# Mutating a nanobody against ribosomal silencing factor RsfS

The target was the ribosomal silencing factor RsfS from Planctomycetaceae.

Target sequence: MTNATQTRVSKTDGQVTAIRSEAVVQRALENACRIANVCDEYRGLDTVVLDLTQVTPLFDYFVVTTGKSRRQLHAIADHSDDAMRDVGSQRRSTSGYETEWVCQDYGDVVLHVFSPDARNLYDLENLWADAPRVDWQAAVNNA

Starting nanobody, numbered sequentially along the chain: QVQLVESGGGLVQPGRSLRLSCAASGYTISDSILAWYRQAPGKQRELVASIWIYDFPGYADSVKGRFTISRDNGKNTVYLQMNSLKPEDTAVYYCNVPPEDYWGQGTQVTVSS

The two are predicted to dock like this:
Amino acid sequence: MTNATQTRVSKTDGQVTAIRSEAVVQRALENACRIANVCDEYRGLDTVVLDLTQVTPLFDYFVVTTGKSRRQLHAIADHSDDAMRDVGSQRRSTSGYETEWVCQDYGDVVLHVFSPDARNLYDLENLWADAPRVDWQAAVNNA
Amino acid sequence: QVQLVESGGGLVQPGRSLRLSCAASGYTISDSILAWYRQAPGKQRELVASIWIYDFPGYADSVKGRFTISRDNGKNTVYLQMNSLKPEDTAVYYCNVPPEDYWGQGTQVTVSS
């Protein structure tokens, strides 16, 4: 069995494409659903999982949710990080932690936690309208 | 201090082109997400285009195929090339650095006969 080293994103100019194994994409999906479940546990609203695997080599999944207060935005972000750490996925960065849009990047999965107004303003779902949605509740219920 | 300054707006006839610029100072735009928004009178601000890390672009459906976002890291500037302009494109255009929530003051684009 080949455990080839994966280059997620190294060149995107059309000369070298990112290599994604089925196992890596499946792990990313599991992680996206794990984060979506955390969003639900902390009462995030309108949680969606966007499948970017056929749209860009840069990301596999976005998880998008809404919190009503800064405390809730932080709780969702912090507990998502705890859950990812428990399965060995390290956070690359967090941007906007003190704003109305917390963006928490794990490489393969990116968590976006918005206030209601910020979600409407930035409108990520329309920007990525070509990305299929994942039925993450079905995935979590079958796990 | 972070400052975003939009320029390149103006009055143009339908079907013509404009190129907007957003020059950043006090903030390095390489490896950042940048976006263009627009707001027409009496309407909510709407996303037009974004550019992500490694220059990956995204567009609103209403502008796909007509507008192109790009970035010049050497000039610390992001651009919006707007082709085939329509009266519906009339708005104040803002650049923005999400999620850090930095905004420019905007530049007016008017498309009219």

All structures and outcomes were computed rather than measured, with each mutation's effect inferred from a model's assessment of the interface.

## Trial 1. Gly58→Pro/Tyr59→Pro/Asp101→Glu

Binder residues Gly58 and Tyr59 in CDR2 both became proline, and Asp101 in CDR3 became glutamate. None had made consistent contact with the target.

The variant scored below its parent, the starting design, and was dropped. It could not be placed reliably on RsfS, so contacts did not explain the loss. Consecutive prolines restrict a backbone severely and may have distorted CDR2.

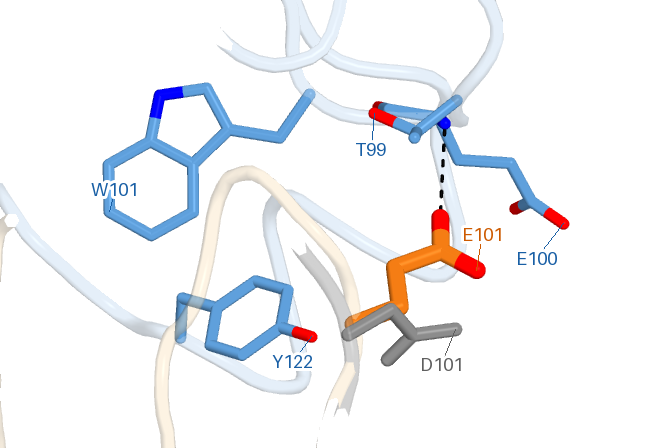
Binder mutation Asp101→Glu, with the old side chain in gray, the new one in orange, and target residues Thr99, Glu100, Trp101 and Tyr122 in blue. These views use one predicted model apiece and draw its polar contacts as dashes; the text counts only contacts that most of the models share.

## Trial 2. Phe56→Tyr/Pro98→Tyr/Pro99→Val

In the parent, Phe56 of CDR2 lay against target Trp128. In CDR3, Pro98 touched target Trp101 and Tyr122, while Pro99 met target Ser95, Gly96, Trp101 and Cys103 and made a backbone hydrogen bond to target Thr99.

The predicted effect was negative, and the parent was kept. No dependable pose emerged. The prolines may have held CDR3 in a shape that fitted target Trp101, although the three mutations were not separated.

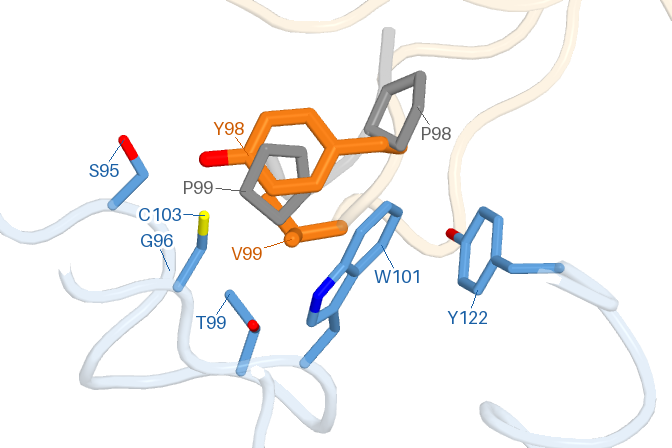
Binder mutations Pro98→Tyr/Pro99→Val with target Ser95, Thr99, Trp101, Cys103 and Tyr122.

## Trial 3. Phe56→Leu

Binder Phe56, whose ring rested on target Trp128, was replaced by the smaller, aliphatic leucine.

The variant scored about level with the parent and was not adopted. Its position on the target was uncertain, but the result suggested that an aromatic ring was not essential here.

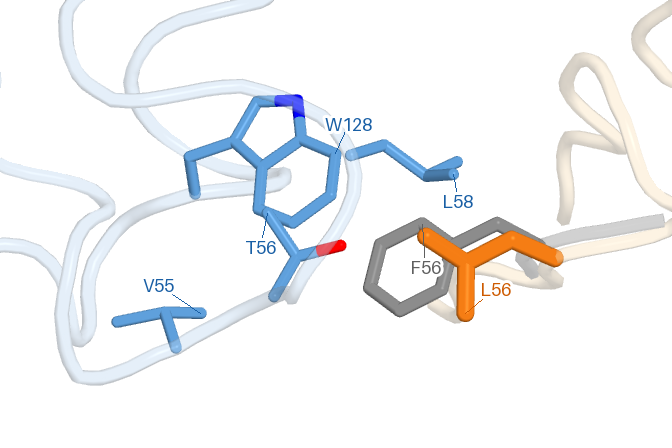
Binder mutation Phe56→Leu with target Val55, Thr56, Leu58 and Trp128.

## Trial 4. Gly58→Ala/Pro99→Tyr

Binder Gly58, which had no regular partner, gained a methyl group. Tyrosine replaced binder Pro99, which had nestled against target Ser95, Gly96, Trp101 and Cys103.

The pair was expected to hurt binding and was discarded. The model offered no trustworthy pose. A bulky tyrosine may have fitted poorly where the compact proline had been, though alanine could also have contributed.

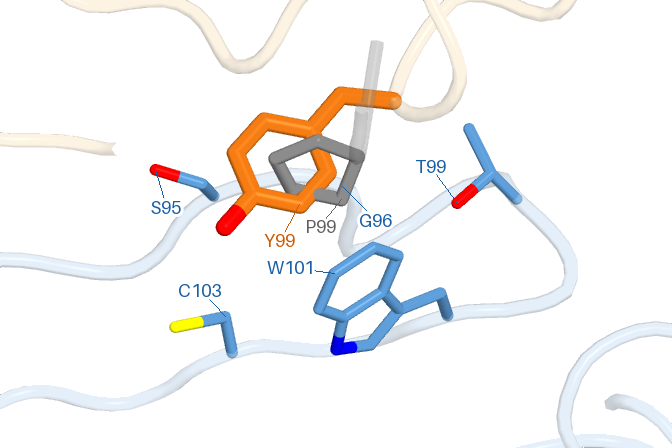
Binder mutation Pro99→Tyr with target Ser95, Gly96, Thr99, Trp101 and Cys103.

## Trial 5. Tyr54→Lys/Gly58→Lys/Pro99→Leu

Lysines replaced two CDR2 residues: Tyr54, which touched target Leu58, and Gly58, which had no stable contact. Leucine took the place of binder Pro99 beside target Trp101.

The result was a predicted loss, leaving the parent in place. New contacts could not be assigned with confidence. This loss shared the removal of Pro99 with trials 2 and 4, which pointed to that residue without isolating it.

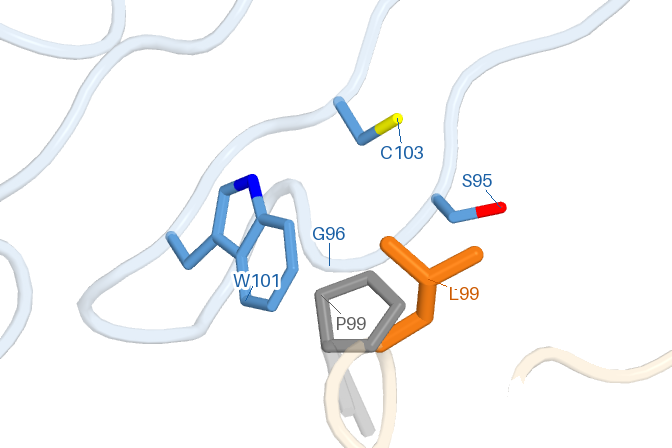
Binder mutation Pro99→Leu, overlaid on the parent's pose, with target Ser95, Gly96, Trp101 and Cys103.

## Trial 6. Tyr54→Arg

Binder Tyr54, which lay against Leu58 in a target loop, was changed to arginine.

The variant was expected to be a stronger binder and became the parent. In a shifted pose, Arg54 formed a salt bridge with target Asp105, hydrogen-bonded to the backbone of target Gly107 and leaned on target Phe59. Binder Ile53 also reached target Asp105, and binder Phe56 gained target Phe59 and Phe62.

Arginine carries a charged, hydrogen-bonding tip on a long stem, which suits an acid and an exposed backbone beside an aromatic ring. These interactions probably outweighed repulsion from nearby target Arg92.

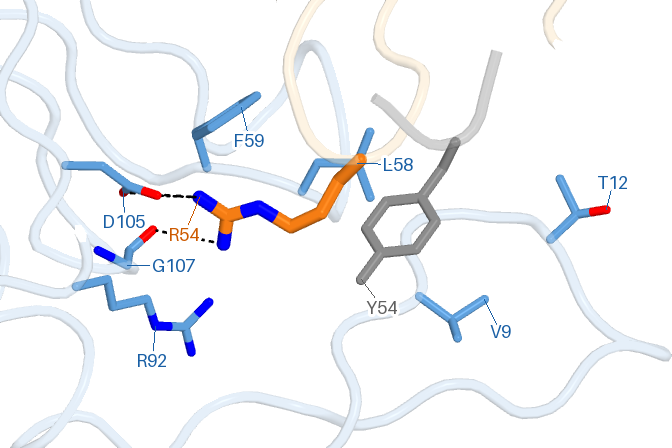
Binder mutation Tyr54→Arg with target Leu58, Phe59, Arg92, Asp105 and Gly107.

## Trial 7. Arg54→Lys/Gly58→Glu

Lysine replaced binder Arg54, the partner of target Phe59, Asp105 and Gly107. Glutamate replaced binder Gly58, which only grazed target Leu127.

This variant scored far below the parent and was set aside, with no reliable pose. Lysine kept the charge but may have lacked arginine's reach and hydrogen-bonding geometry. Alternatively, glutamate may have been unwelcome beside the nonpolar target Leu127.

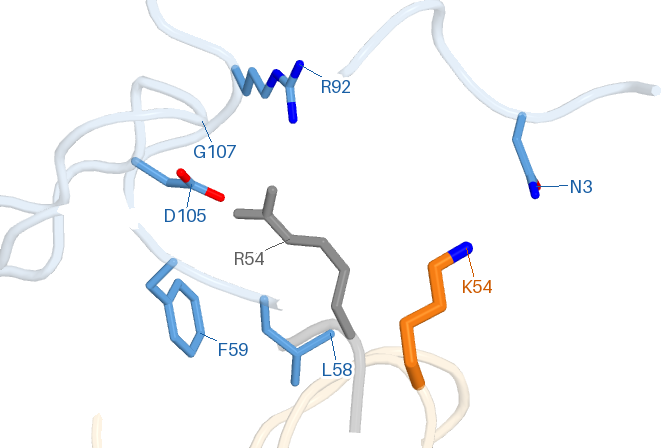
Binder mutation Arg54→Lys with target Leu58, Phe59, Arg92, Asp105 and Gly107.

## Trial 8. Phe56→Gln

Binder Phe56, by now in contact with target Thr56, Leu58, Phe59, Phe62 and Trp128, was exchanged for polar glutamine.

A weaker binder was predicted, so phenylalanine stayed. The modelled complex was too uncertain to show what glutamine touched. In this particular parent, the ring may have supplied nonpolar packing that an amide could not replace.

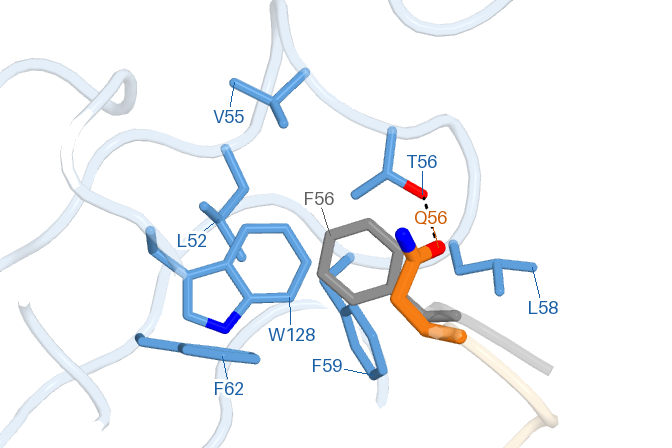
Binder mutation Phe56→Gln with target Thr56, Leu58, Phe59, Phe62 and Trp128.

## Trial 9. Ile53→Met/Gly58→Leu

Both mutations lay in CDR2. Binder Ile53 had touched target Phe59 and Asp105, whereas binder Gly58 had only brushed target Leu127.

The pair gave a large predicted gain and was carried forward. As the pose adjusted, Met53 packed against target Phe59 and Val110, and binder Leu58 against target Leu127 and Trp128. Binder Trp52 picked up target Leu127, Pro99 picked up target Trp101, and Arg54 added a hydrogen bond to the backbone of target Leu58. Binder Leu47 and Phe56 lost target Leu127 and Phe62, respectively.

Fuller coverage of hydrophobic surface was the likely cause, since methionine reaches farther than isoleucine and leucine fills space that glycine leaves empty. Neither mutation could be credited alone.

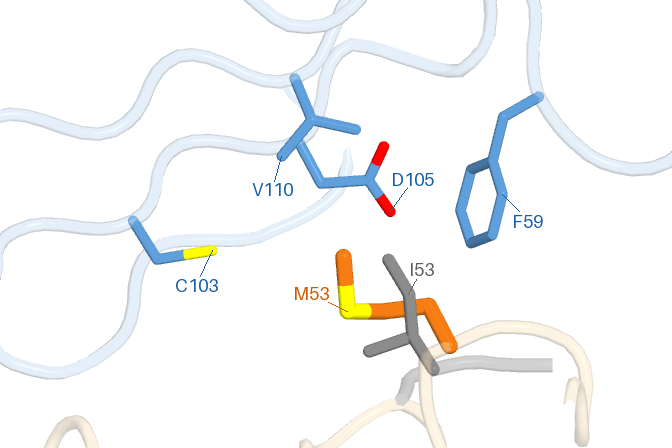
Binder mutation Ile53→Met with target Phe59, Cys103, Asp105 and Val110.

## Trial 10. Ser32→Ala

This mutation removed the hydroxyl from Ser32, a CDR1 residue without any persistent target contact.

The predicted effect was neutral, and the parent was retained. Alanine likewise found no partner, which probably explained the indifference. Binder Met53 gained a contact with target Asp105 to no evident benefit.

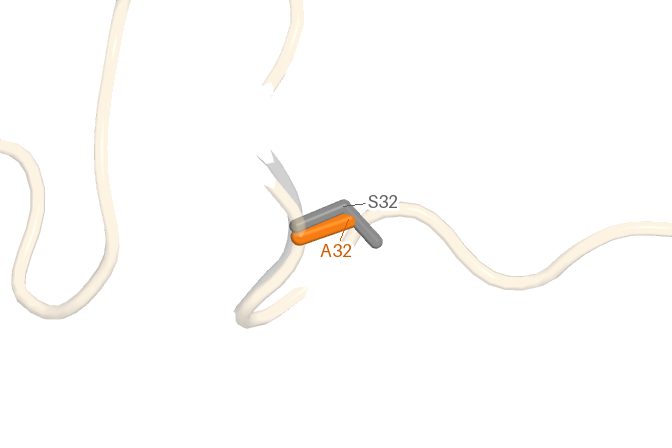
Binder mutation Ser32→Ala, with no target residue near enough to be drawn.

## Trial 11. Phe56→His/Glu100→Trp

Binder Phe56 had been surrounded by target Thr56, Leu58, Phe59 and Trp128. Glu100 in CDR3 had touched target Ser95 and hydrogen-bonded to the backbone of target Gly96.

Together the mutations were expected to hurt greatly, and both were rejected. His56 kept the same neighbors and added a hydrogen bond to target Thr56, but Trp100 traded glutamate's contacts for packing on target Thr99. Binder Trp52 lost target His112 and Leu127, and Pro99 lost target Ser95. The contacts cast more suspicion on the bulky tryptophan, although histidine could not be cleared.

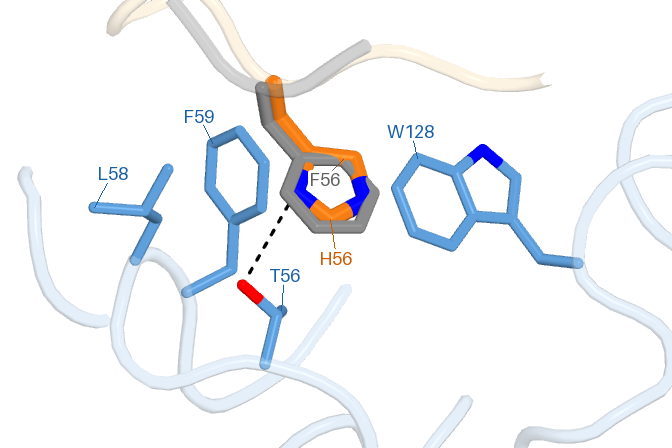
Binder mutation Phe56→His with target Thr56, Leu58, Phe59 and Trp128.

## Trial 12. Tyr27→Phe/Arg54→Tyr/Asp101→Asn

Tyr27 in CDR1 and Asp101 in CDR3 had made only glancing contact with target Ser95 and Tyr122, respectively. Binder Arg54 had paired with target Asp105 and bonded to the target backbone at Leu58 and Gly107.

The predicted effect was strongly negative, so the parent stood. Phe27 had no lasting contact, and Asn101 still skimmed target Tyr122. Tyr54 packed on target Leu58 and Phe59 and hydrogen-bonded to target Arg92 and Asp105. Those bonds seemed a poor substitute for the salt bridge and backbone bonds, consistent with trial 6.

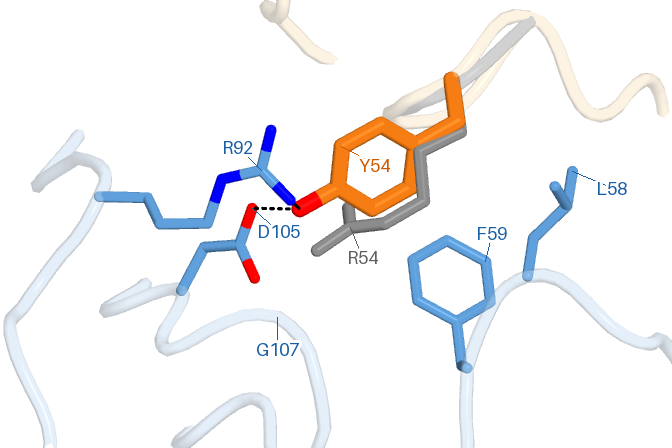
Binder mutation Arg54→Tyr with target Leu58, Phe59, Arg92, Asp105 and Gly107.

## Trial 13. Pro98→Ile

Isoleucine replaced binder Pro98, which sat against target Trp101 and Tyr122 and hydrogen-bonded through its backbone to the latter.

The variant fell far below the parent and was not kept. Ile98 still touched both rings, but the hydrogen bond disappeared. So did the bond from binder Pro99 to target Thr99 and the contact of binder Glu100 with target Ser95. Losses spreading along CDR3 suggested that proline had shaped the loop as well as supplying a nonpolar surface.

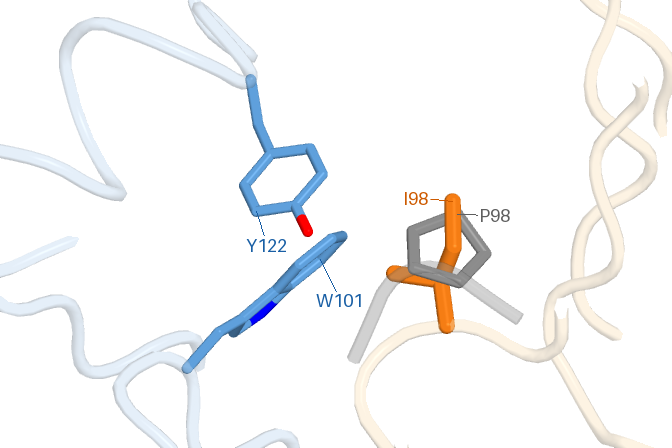
Binder mutation Pro98→Ile with target Trp101 and Tyr122.

## Trial 14. Arg54→Ile

Binder Arg54, which linked CDR2 to target Leu58, Phe59, Asp105 and Gly107, became a short, branched isoleucine.

A large predicted loss followed, and arginine was retained. Ile54 made no consistent contact, and the nanobody shifted. Framework residues Tyr37 and Leu47 met target Leu121 and Leu127, but binder Met53 lost target Val110 and Phe56 lost target Phe59. Arginine's polar interactions had apparently helped to seat its hydrophobic neighbors.

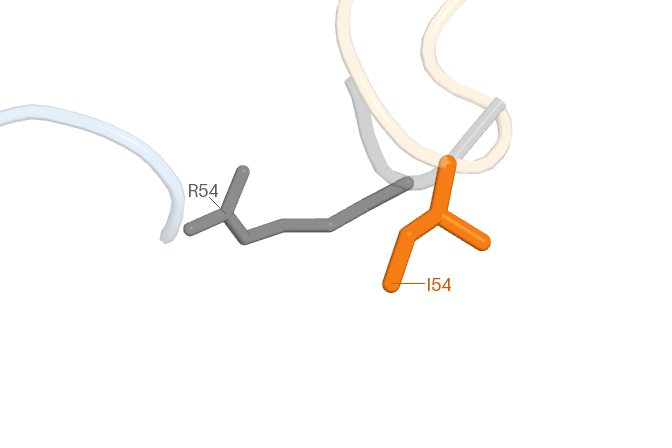
Binder mutation Arg54→Ile, with the parent overlaid on the new pose and no target residue near enough to be drawn.

## Trial 15. Trp52→Val/Met53→Trp/Glu100→Ser

Trp52 in CDR2 had spanned target Phe62, Trp101, His112, Leu124, Leu127 and Trp128. Binder Met53 had touched target Phe59 and Val110, and binder Glu100 had engaged target Ser95 and Gly96.

The variant was expected to be a much weaker binder and was abandoned. It had no well-defined pose. Valine was probably too small to cover the surface under Trp52, although crowding at position 53 or the shorter reach of Ser100 could also have mattered.

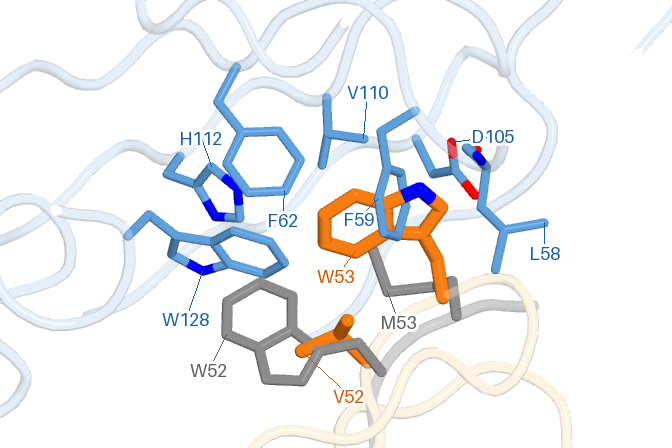
Binder mutations Trp52→Val/Met53→Trp, overlaid on the parent's pose, with target Phe59, Phe62, Val110, His112 and Trp128.

## Trial 16. Arg54→Glu

This mutation reversed the charge of binder Arg54, the salt-bridge partner of target Asp105.

It scored far below the parent, which remained unchanged. Glu54 touched only target Leu58, and the pose moved. Despite some new contacts elsewhere, binder Met53 and Phe56 again lost target Val110 and Phe59. Target Arg92 might have seemed a natural partner for an acid, but no such pair formed, suggesting that target Asp105 and the nearby backbone set the site's preference.

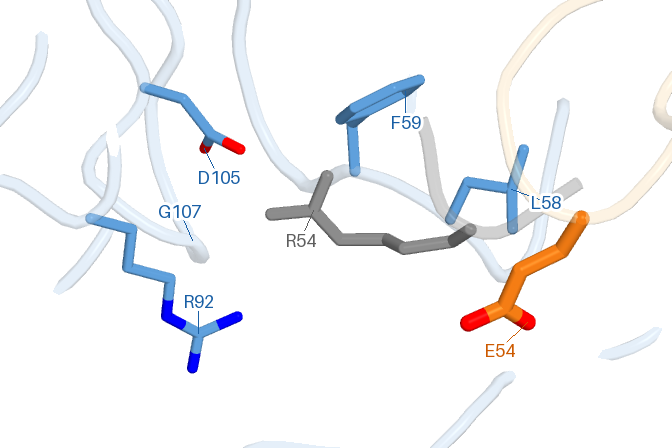
Binder mutation Arg54→Glu with target Leu58, Phe59, Arg92, Asp105 and Gly107.

## Trial 17. Arg54→Ser/Phe56→Trp/Pro98→Ala

In the parent, Arg54 paired with target Asp105, Phe56 lay among target Thr56, Leu58, Phe59 and Trp128, and Pro98 met target Trp101 and Tyr122.

The predicted loss was large, and no mutation was carried forward. In an altered pose, Ser54 touched only target Leu58, Trp56 gained target Pro57 but lacked Phe59, and Ala98 kept its packing without the backbone hydrogen bond. Single replacements of Arg54 and Pro98 had already been costly, so the result said little about tryptophan at position 56.

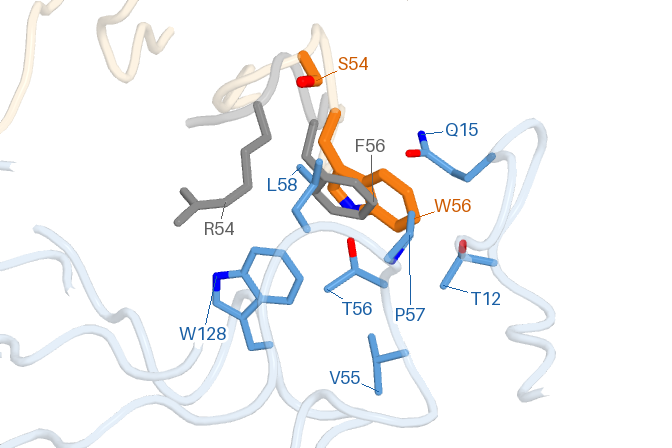
Binder mutations Arg54→Ser/Phe56→Trp with target Thr56, Pro57, Leu58 and Trp128.

## Trial 18. Asp55→Gly/Phe56→Gln/Tyr59→Met

All three mutations fell in CDR2. Binder Asp55 and Tyr59 had no regular target partners, while Phe56 touched target Thr56, Leu58, Phe59 and Trp128.

The combination was expected to help and became the parent. Gln56 hydrogen-bonded to target Thr56 and still packed on target Phe59 and Trp128. Gly55 just reached target Leu58, and Met59 had no consistent contact. With a shift in pose, binder Trp52, Met53 and Arg54 gained packing on target Phe59, Asp105 and Gly107, respectively.

Phe56→Gln alone had been a predicted loss in trial 8, on a different parent. Glycine's flexibility, or the presence of binder Met53 and Leu58, may have let glutamine fit. Equally, the accompanying mutations may have outweighed its cost.

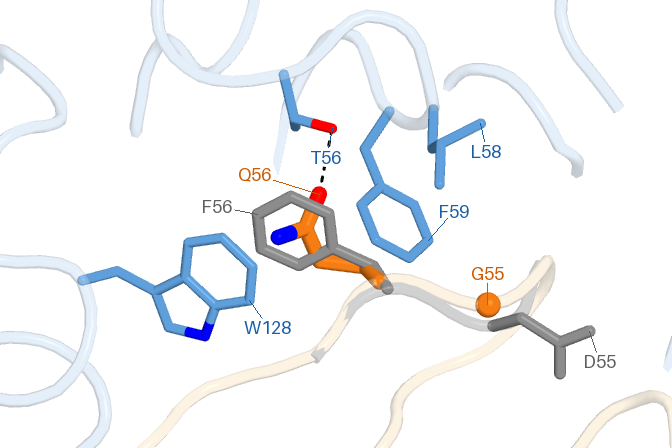
Binder mutations Asp55→Gly/Phe56→Gln with target Thr56, Leu58, Phe59 and Trp128.

## The final design and what RsfS favored

The best design came from trial 18 and scored far above the start, with a confidently predicted interface. It carried Ile53→Met/Tyr54→Arg/Asp55→Gly/Phe56→Gln/Gly58→Leu/Tyr59→Met, all in CDR2.

Final sequence: QVQLVESGGGLVQPGRSLRLSCAASGYTISDSILAWYRQAPGKQRELVASIWMRGQPLMADSVKGRFTISRDNGKNTVYLQMNSLKPEDTAVYYCNVPPEDYWGQGTQVTVSS

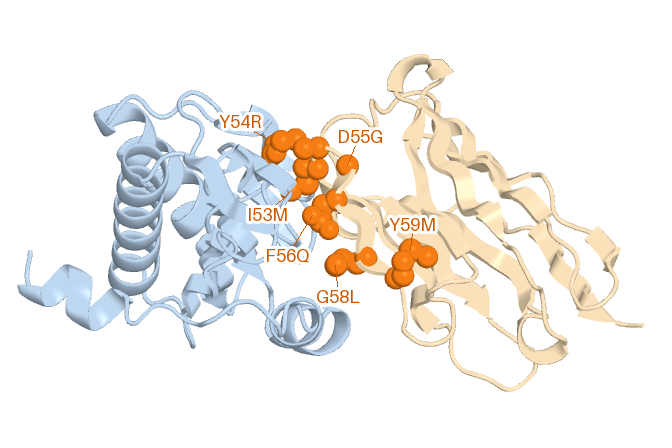
The final complex, with the target in pale blue, the binder in pale orange and side chains that differ from the start as orange spheres.

The predictions favored a hydrophobic CDR2 surface with a charged anchor. The clearest preference was for arginine at binder position 54, engaging target Asp105 and the target backbone at Leu58 and Gly107. Beside it, the large ring of binder Trp52 covered target Phe59, Phe62, Trp101, His112, Leu124, Leu127 and Trp128. Nonpolar binder Met53 and Leu58, favored as a pair, added packing around target Val110 and Leu127. Position 56 depended on context, accepting phenylalanine, leucine in the starting design, and glutamine in the final combination.

In CDR3, the predictions favored keeping the rigid Pro98 and Pro99 against target Trp101, with binder Glu100 bonded to the backbone of target Gly96. They argued most directly against isoleucine, glutamate or tyrosine at binder position 54, and against isoleucine at 98. On the weaker evidence of combined mutations, they also discouraged shrinking Trp52, replacing Pro99 or Glu100, and placing proline or a charge at binder position 58.